Designing a minibinder against METTL21A

The target was METTL21A, a protein N-lysine methyltransferase from a flowering plant of the Pentapetalae. Its binding site consisted largely of loops, with a few helical residues among them. The starting binder was a helical protein of 63 residues.

Target sequence: MKFTDSPVIELPVNDAVLSLQQDNGSMHVGTSVWPCSLVLVKFTERWASPSDNNPYASVLDFGGKRAVELGTGCGVAGMGLFLLGLTDLVLTDIAPVMPALKRNLKVNKPILRKTLKHSILYWNNAQQIAALNPPFDFVVATDVVYIRESVPSLVSAMETLVSDNGVVLLGYQLRAPEAHELFWELCDKAFHIEKVPHEHLHPDYAYEETDVFLLRKKNEKQ

Starting binder: MNKYVEKLFKKYKNSKDEELRELVLKFSWRYEWLKKFNGPDSKAVKRVIKRFLKQLKKYLEKN

In silico complex, binder last:
Amino acid sequence: MKFTDSPVIELPVNDAVLSLQQDNGSMHVGTSVWPCSLVLVKFTERWASPSDNNPYASVLDFGGKRAVELGTGCGVAGMGLFLLGLTDLVLTDIAPVMPALKRNLKVNKPILRKTLKHSILYWNNAQQIAALNPPFDFVVATDVVYIRESVPSLVSAMETLVSDNGVVLLGYQLRAPEAHELFWELCDKAFHIEKVPHEHLHPDYAYEETDVFLLRKKNEKQ
Amino acid sequence: MNKYVEKLFKKYKNSKDEELRELVLKFSWRYEWLKKFNGPDSKAVKRVIKRFLKQLKKYLEKN
């Protein structure tokens, strides 16, 4: 996969091709396409097949499950996972990102065959979190950790939104040391953390800087 | 030019101005990835540098 400054990136997902529109000249991080979302989608695609040798078959069982994406940006992870069977999914981000998200949902509607659900969500807004009617079987987040002051709200939102038996599907890249350190400190208190071995990532999307983590709530926190 | 732009990224990446910080983080991350995959002297890197300097100048003149 080459990473270019093109306004359009194509991402194959099974027999479909997502056309990912990015606004490389605008001010917001979420209006460009980043490797974390590509890596998560292709990891999921690699392990979508029901096989006896699939260590992720039970974790990635999307049928009949509810999901929410935090920090969707251009909608890459959400659209990719939707095509892989995670069809009861709501995509969320802050208000300034919504034009970029809606553009991508519109462009890819012929492939998706519906307008995917989306909503404004600020992680520190309890009313917006409650309006999503948690809990969810999956919480999806890619490349959302880069501002230290947002980390406590992010981890709290993840913990509130994911069900006791649910999974946070996290595409992760170290962006800022202070945010990185705090994020994992808080996550270690709230979750059992599984790092996907790098050799299990899709080989064409296994960037050195990017990891996938699976987070599950601790059932006994006392 | 690359060194000059890298100094600007470092100068503003921790700005208390949230919009300036978003701009600088976005362009610094794109710069680093384009440099890695296309090389430091590539057209892609030269274009991201040019766009960054234009947007930074525009932002600072208005604020």

The binder's second helix ran across the site, from target I147 and E149, past the D23 to V29 stretch and W34, to F3 and Y207. Its third helix reached target D5, G25 and M27. All structures and binding effects described here came from computation, not from measurement. Each variant was built on the baseline, meaning the best design up to that point, and compared with it.

The first variant combined R30N and K36I. Binder R30 had hydrogen-bonded to target Q22, N24 and the T4 backbone and rested against W34, while binder K36 had formed a salt bridge with target E209. As a result of these changes, predicted affinity fell sharply. No reliable bound arrangement emerged. Shortening one polar side chain and making the other hydrophobic probably cost useful interactions, but the blame could not be divided.

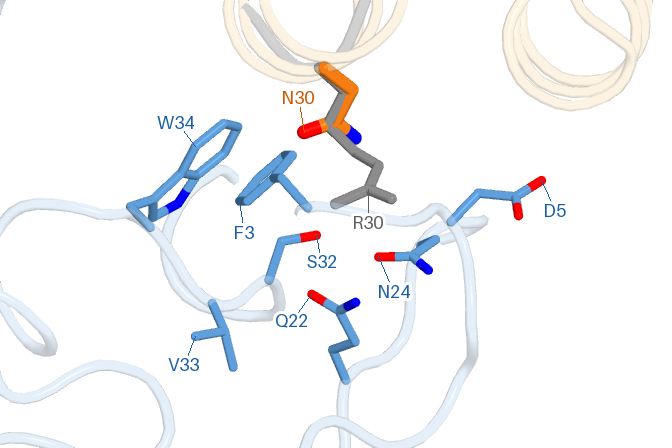
R30N laid onto the earlier pose near target Q22, N24 and W34, with the old side chain gray, the new one orange and target residues blue. The close-ups each come from a single predicted structure, whose polar contacts are dashed; only those that persist from model to model count as bonds in the text.

K36R, made alone, altered the lysine that paired with target E209. Predicted binding stayed about level, and the starting design remained the baseline. Arginine formed the same salt bridge, which suggested that either long, positive side chain could serve beside this acidic loop.

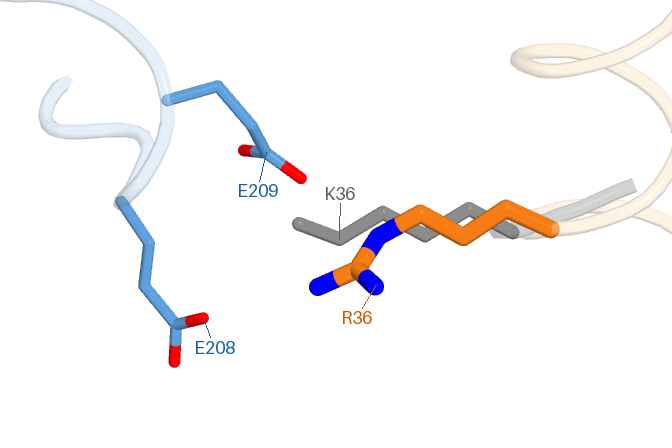
K36R beside target E208 and E209.

Next came K26F with Y59E. Binder K26 had lain along the target's N24 to V29 stretch, hydrogen-bonding to T31 and the backbone of D23 and S26, and binder Y59 had leaned on target M27. This variant seemed, in the prediction, to bind less strongly than the baseline. Its placement was uncertain. Phenylalanine cannot donate lysine's hydrogen bonds and glutamate is a poor partner for methionine, so either change might have been responsible.

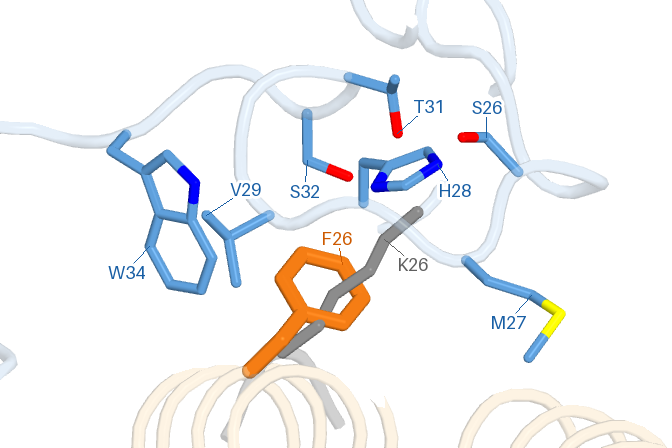
K26F among target S26, H28, V29 and T31.

E22Q and W33N were made together. Binder E22 had hydrogen-bonded to target Y146 and the V29 backbone, and binder W33 had covered target F3, P35 and Y207. With these changes, computed affinity increased, and the variant became the baseline. Binder Q22 kept the backbone bond and settled against target H28, while binder N33 touched only target F3. The contacts did not readily explain the gain, and neither change could be credited alone.

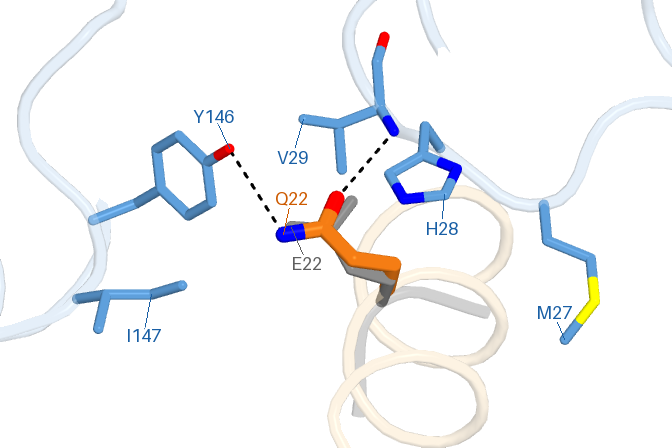
E22Q near target H28, V29 and Y146.

W29F shrank the binder ring that sat against target V29, W34, Y146 and R175. Predicted binding went up, and the change was carried forward. Phenylalanine gave up V29 but kept the other partners. Nearby, binder N33 gained a hydrogen bond to target R175, and both it and binder F37 reached target P35. The smaller ring probably preserved the aromatic packing while letting this part of the helix seat better.

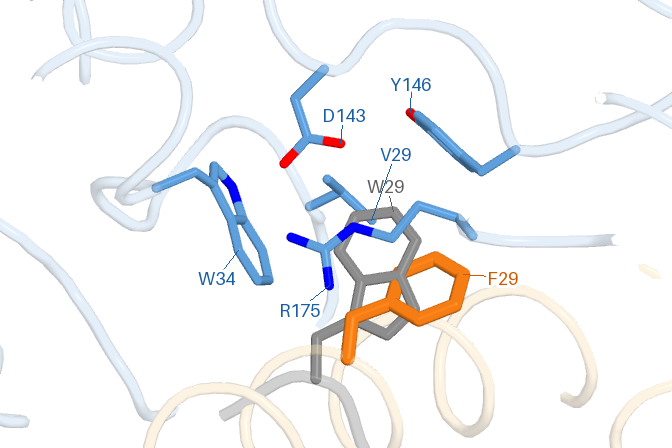
W29F with target V29, W34, Y146 and R175.

F29Q and L34R then replaced the binder phenylalanine lying against target W34, Y146 and R175 and the binder leucine lying against target F3, T4 and D5. The variant was predicted to bind far less strongly than the baseline, and it could not be placed with confidence. Both changes put polar groups where hydrophobic ones had packed, a likely cause of the loss, though their separate effects were unknown.

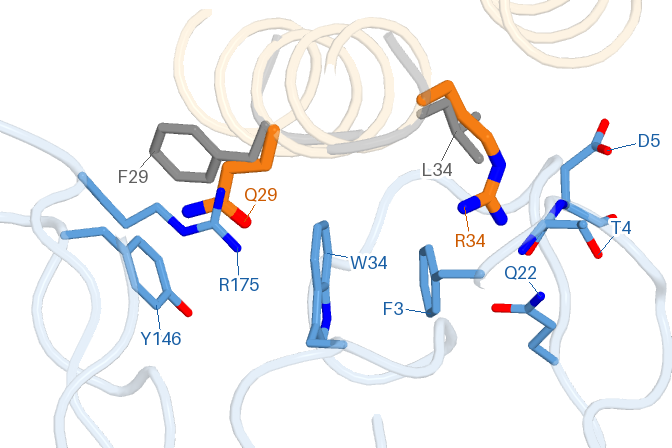
L34R and F29Q laid onto the earlier pose, near target F3, T4, D5, W34, Y146 and R175.

F27Y added a hydroxyl to a binder ring that only grazed target N24 and S26. As a result, modelled affinity decreased. The tyrosine held no lasting contact with the target, and binder Q55 lost its hydrogen bond to the target G25 backbone. The hydroxyl may have disturbed the neighbouring contacts without finding a partner of its own.

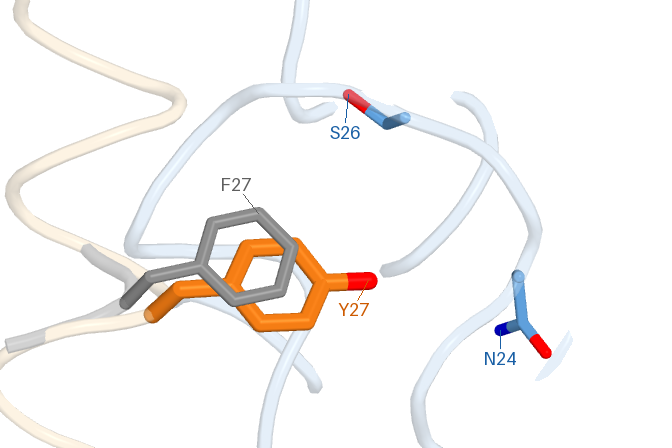
F27Y near target N24 and S26.

L34A trimmed the binder leucine that fitted against target F3, T4 and D5. Predicted binding went down steeply. Alanine reached only F3, and hydrogen bonds were lost from binder R30 to target Q22 and from binder N33 to target R175. Leucine's bulk apparently filled the space by the target's N-terminus and helped hold neighbouring side chains in position.

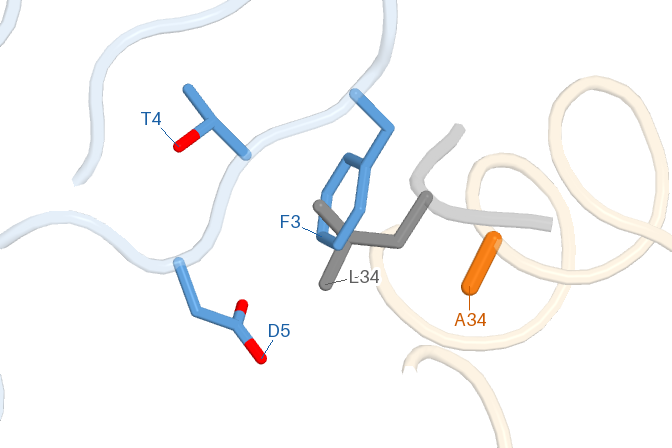
L34A beside target F3, T4 and D5.

The following variant paired N33W with L34Y. Binder N33 had touched target P35 and hydrogen-bonded to R175, next to binder L34 on target F3, T4 and D5. It appeared from the computation to bind less strongly than the baseline. Tryptophan regained target F3 and Y207, and tyrosine hydrogen-bonded to the target backbone at T4 and D5. However, binder F37 came away from target F3 and P35, and binder N38 lost its bond to the F3 backbone. The large rings may have crowded out their neighbours.

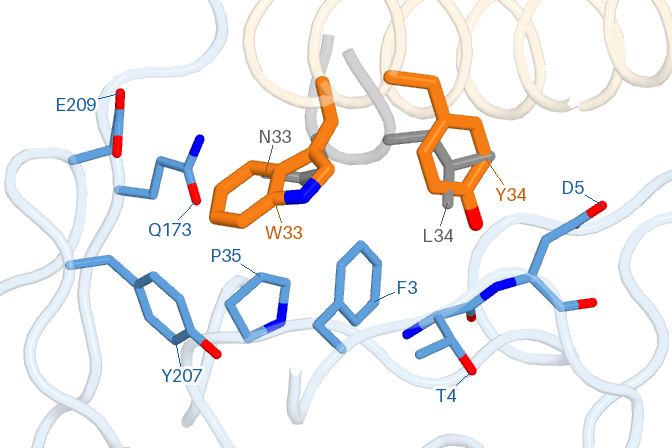
N33W and L34Y among target F3, T4, D5, P35 and Y207.

F29L was combined with N38S. Binder F29 had nestled against target W34, Y146 and R175, and binder N38 had hydrogen-bonded to the target F3 backbone. Following these changes, predicted affinity decreased. Leucine kept W34 and R175 but missed Y146, serine made no persistent contact, and the salt bridge from binder R21 to target E149 disappeared. Both replacements seemed to lack the reach of the originals.

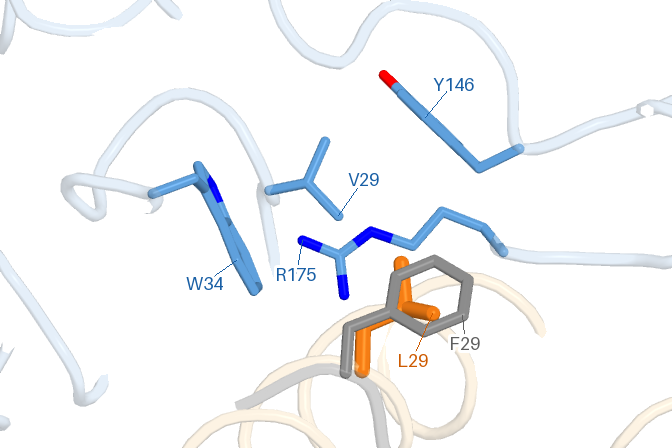
F29L with target V29, W34, Y146 and R175.

R51V changed an arginine on the binder's third helix that rested on target N24. Computed binding went down. Valine merely brushed target N24 and G25. A short, branched side chain probably could not span the gap to this polar loop, and valine also tends to suit helices less well than arginine.

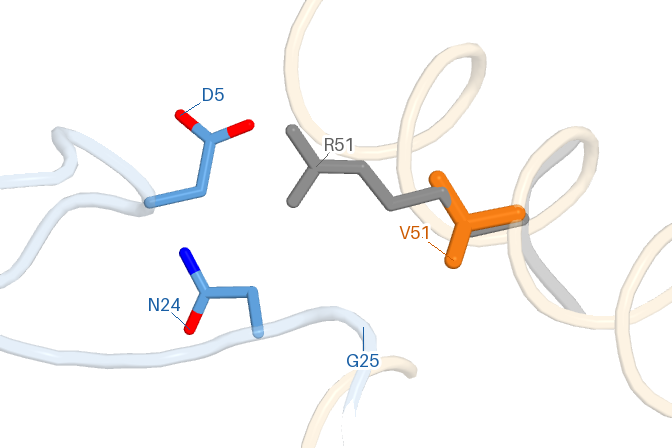
R51V near target D5, N24 and G25.

F29L was also made by itself, removing the binder ring from target W34, Y146 and R175. This variant was predicted to bind much less strongly than the baseline. Leucine again missed Y146, and binder R21 again lost target E149. Binder L25 picked up target V29 and Y146, but that did not compensate. Hydrophobicity alone was evidently insufficient, and a flat ring probably fitted these flat target side chains better. The contacts did not show why the loss had been milder with N38S present.

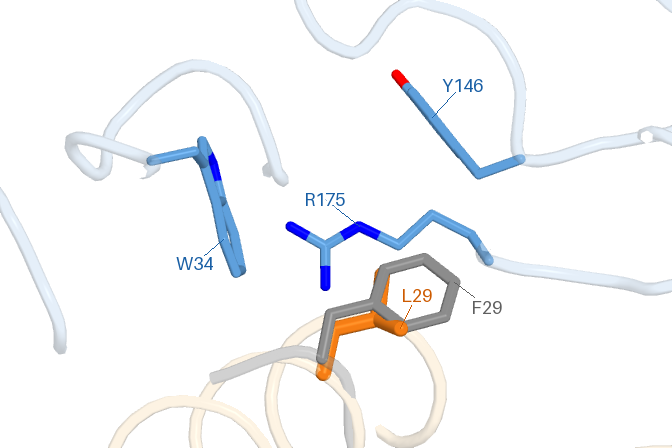
F29L against target W34, Y146 and R175.

A44K lengthened a residue on the binder's third helix that had scarcely met target D5. As a result, predicted affinity dropped a long way. Lysine only skimmed target T4 and D5 and formed no salt bridge, while binder N33 and F37 both lost target P35. The longer side chain may have shifted the binder, although the contacts left so large a loss mostly unexplained.

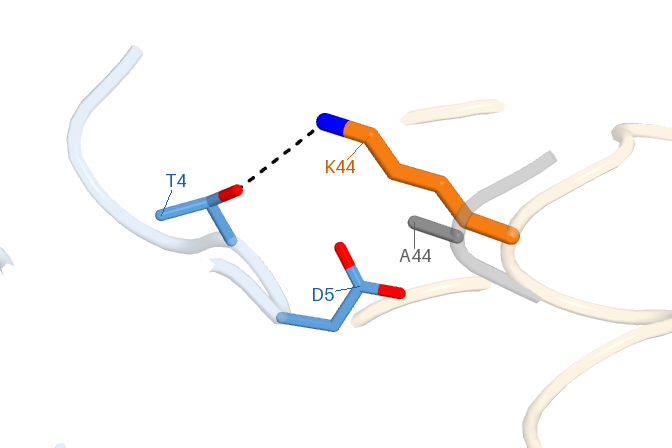
A44K near target T4 and D5.

E19L was made along with K36R. Binder E19 had been in marginal contact with target M27, and binder K36 now formed salt bridges with target E208 and E209. Predicted binding went up, and both changes entered the baseline. Leucine lightly touched target M27 and H28, and arginine held E209. Binder L23 regained a backbone hydrogen bond with target M27, and binder Q55 packed against target G25. Since K36R had been neutral earlier, E19L was the likelier contributor, perhaps by suiting the nearby methionine, but it was never tested alone.

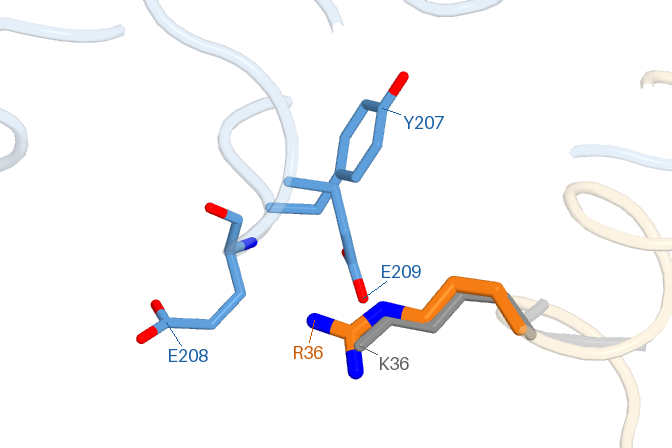
K36R near target Y207, E208 and E209.

L25V and K26R altered adjacent binder residues. L25 had lain against target I147, and K26 had bonded to target T31 and the D23 and S26 backbone while packing against H28, V29 and W34. The variant seemed far weaker than the baseline in predicted binding. Valine lost touch with the target, and arginine bonded to the target backbone at N24 and S26, missing D23 and T31. Binder R21 and Q22 also lost contacts. Keeping the charge was not enough in this pairing, perhaps because arginine's broad tip fitted differently.

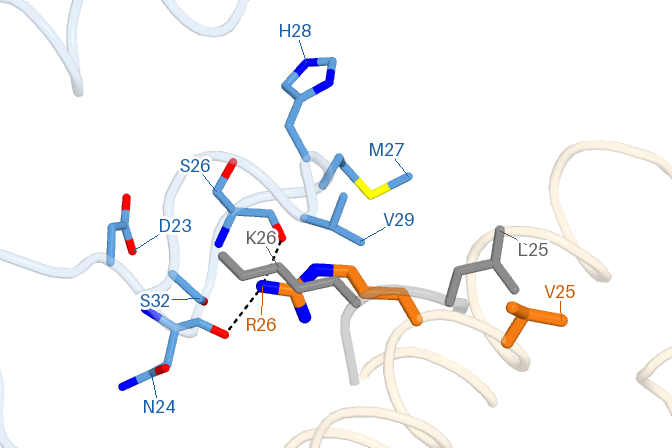
K26R and L25V by target D23, N24, S26, M27 and V29.

N33E put a negative charge on the binder residue that touched target P35 and hydrogen-bonded to R175. With this change, modelled affinity decreased. Glutamate formed a salt bridge with R175 and packed against target W34 and P35, but it also came close to the acidic target D143. Repulsion, together with the cost of partly burying a charge, probably outweighed the new ion pair.

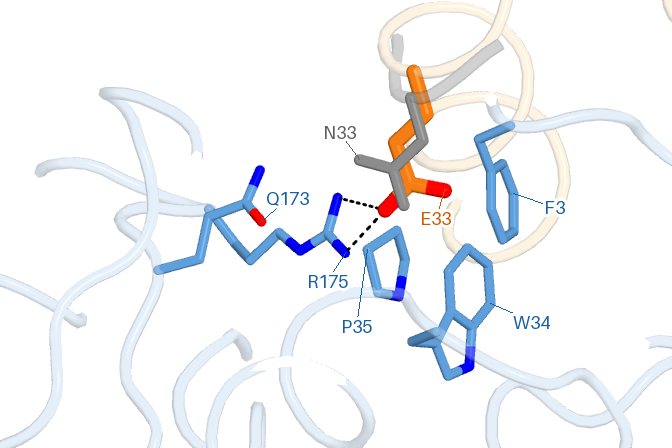
N33E among target W34, P35 and R175.

R30A cut back the binder arginine that hydrogen-bonded to target N24 and lay against W34. Predicted binding went down heavily. Alanine still touched W34 but could not bond to N24. Binder K26 also lost target W34, and binder N33 lost target P35 and R175. The arginine therefore seemed to steady the middle of the interface, consistent with the earlier loss in the variant containing R30N.

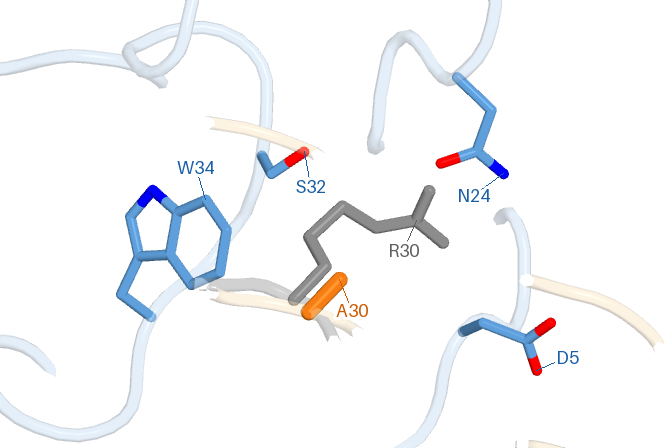
R30A near target N24 and W34.

K26W replaced the binder lysine that reached along target H28, V29 and W34 to bond with T31 and the D23 and S26 backbone. The variant was expected to bind far less strongly than the baseline, and no dependable bound structure was obtained. A bulky ring probably could not stand in for a slender chain tipped with an amino group, a reading that also fitted the variants containing K26F and K26R.

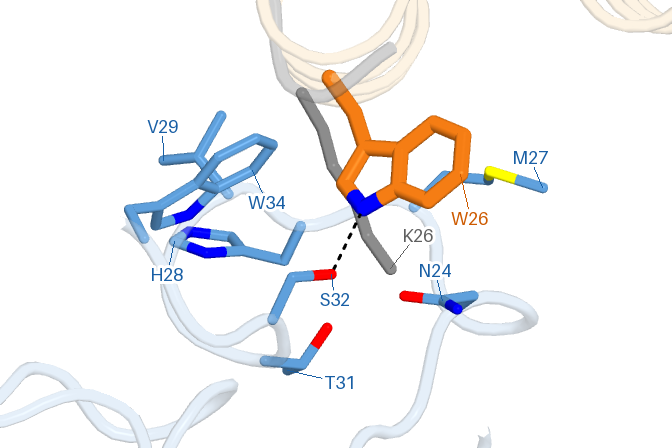
K26W among target H28, V29, T31 and W34.

The best design overall carried E19L, E22Q, W29F, W33N and K36R. It was predicted to bind far better than the starting design, and its interface was modelled with confidence.

Final binder: MNKYVEKLFKKYKNSKDELLRQLVLKFSFRYENLKRFNGPDSKAVKRVIKRFLKQLKKYLEKN

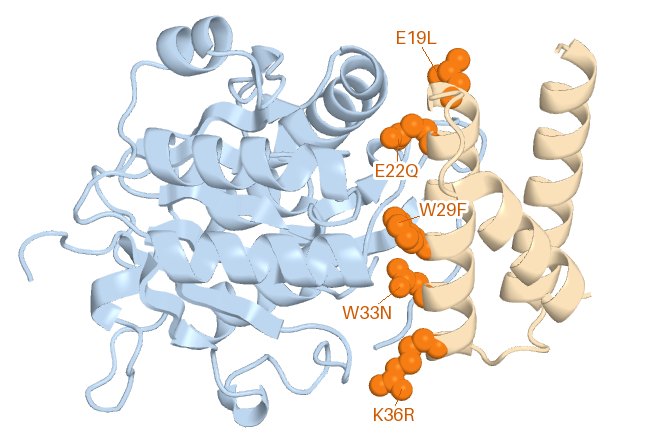
The final complex, with the target pale blue, the binder pale orange and the side chains that differ from the start as orange spheres.

The predictions favored an interface carried by binder positions 26, 29, 30 and 34. Position 26 did best with lysine, donating hydrogen bonds to target T31 and the nearby loop backbone. Position 29 called for an aromatic ring against target W34, Y146 and R175, with phenylalanine ahead of tryptophan. Position 30 favored a long hydrogen-bond donor, arginine, reaching target N24, and position 34 favored the moderate hydrophobic bulk of leucine against target F3, T4 and D5.

Around this core, the predictions preferred neutral asparagine at binder position 33 and arginine at 51, and accepted lysine or arginine at 36 opposite target E209. Binder L19 and Q22 belonged to improved variants, though only in combination with other changes. The computed results argued against rings at binder position 26, shortening 30, 34 or 51, leucine at 29, a hydroxyl on F27, lysine at 44, and a negative charge at 33 near target D143.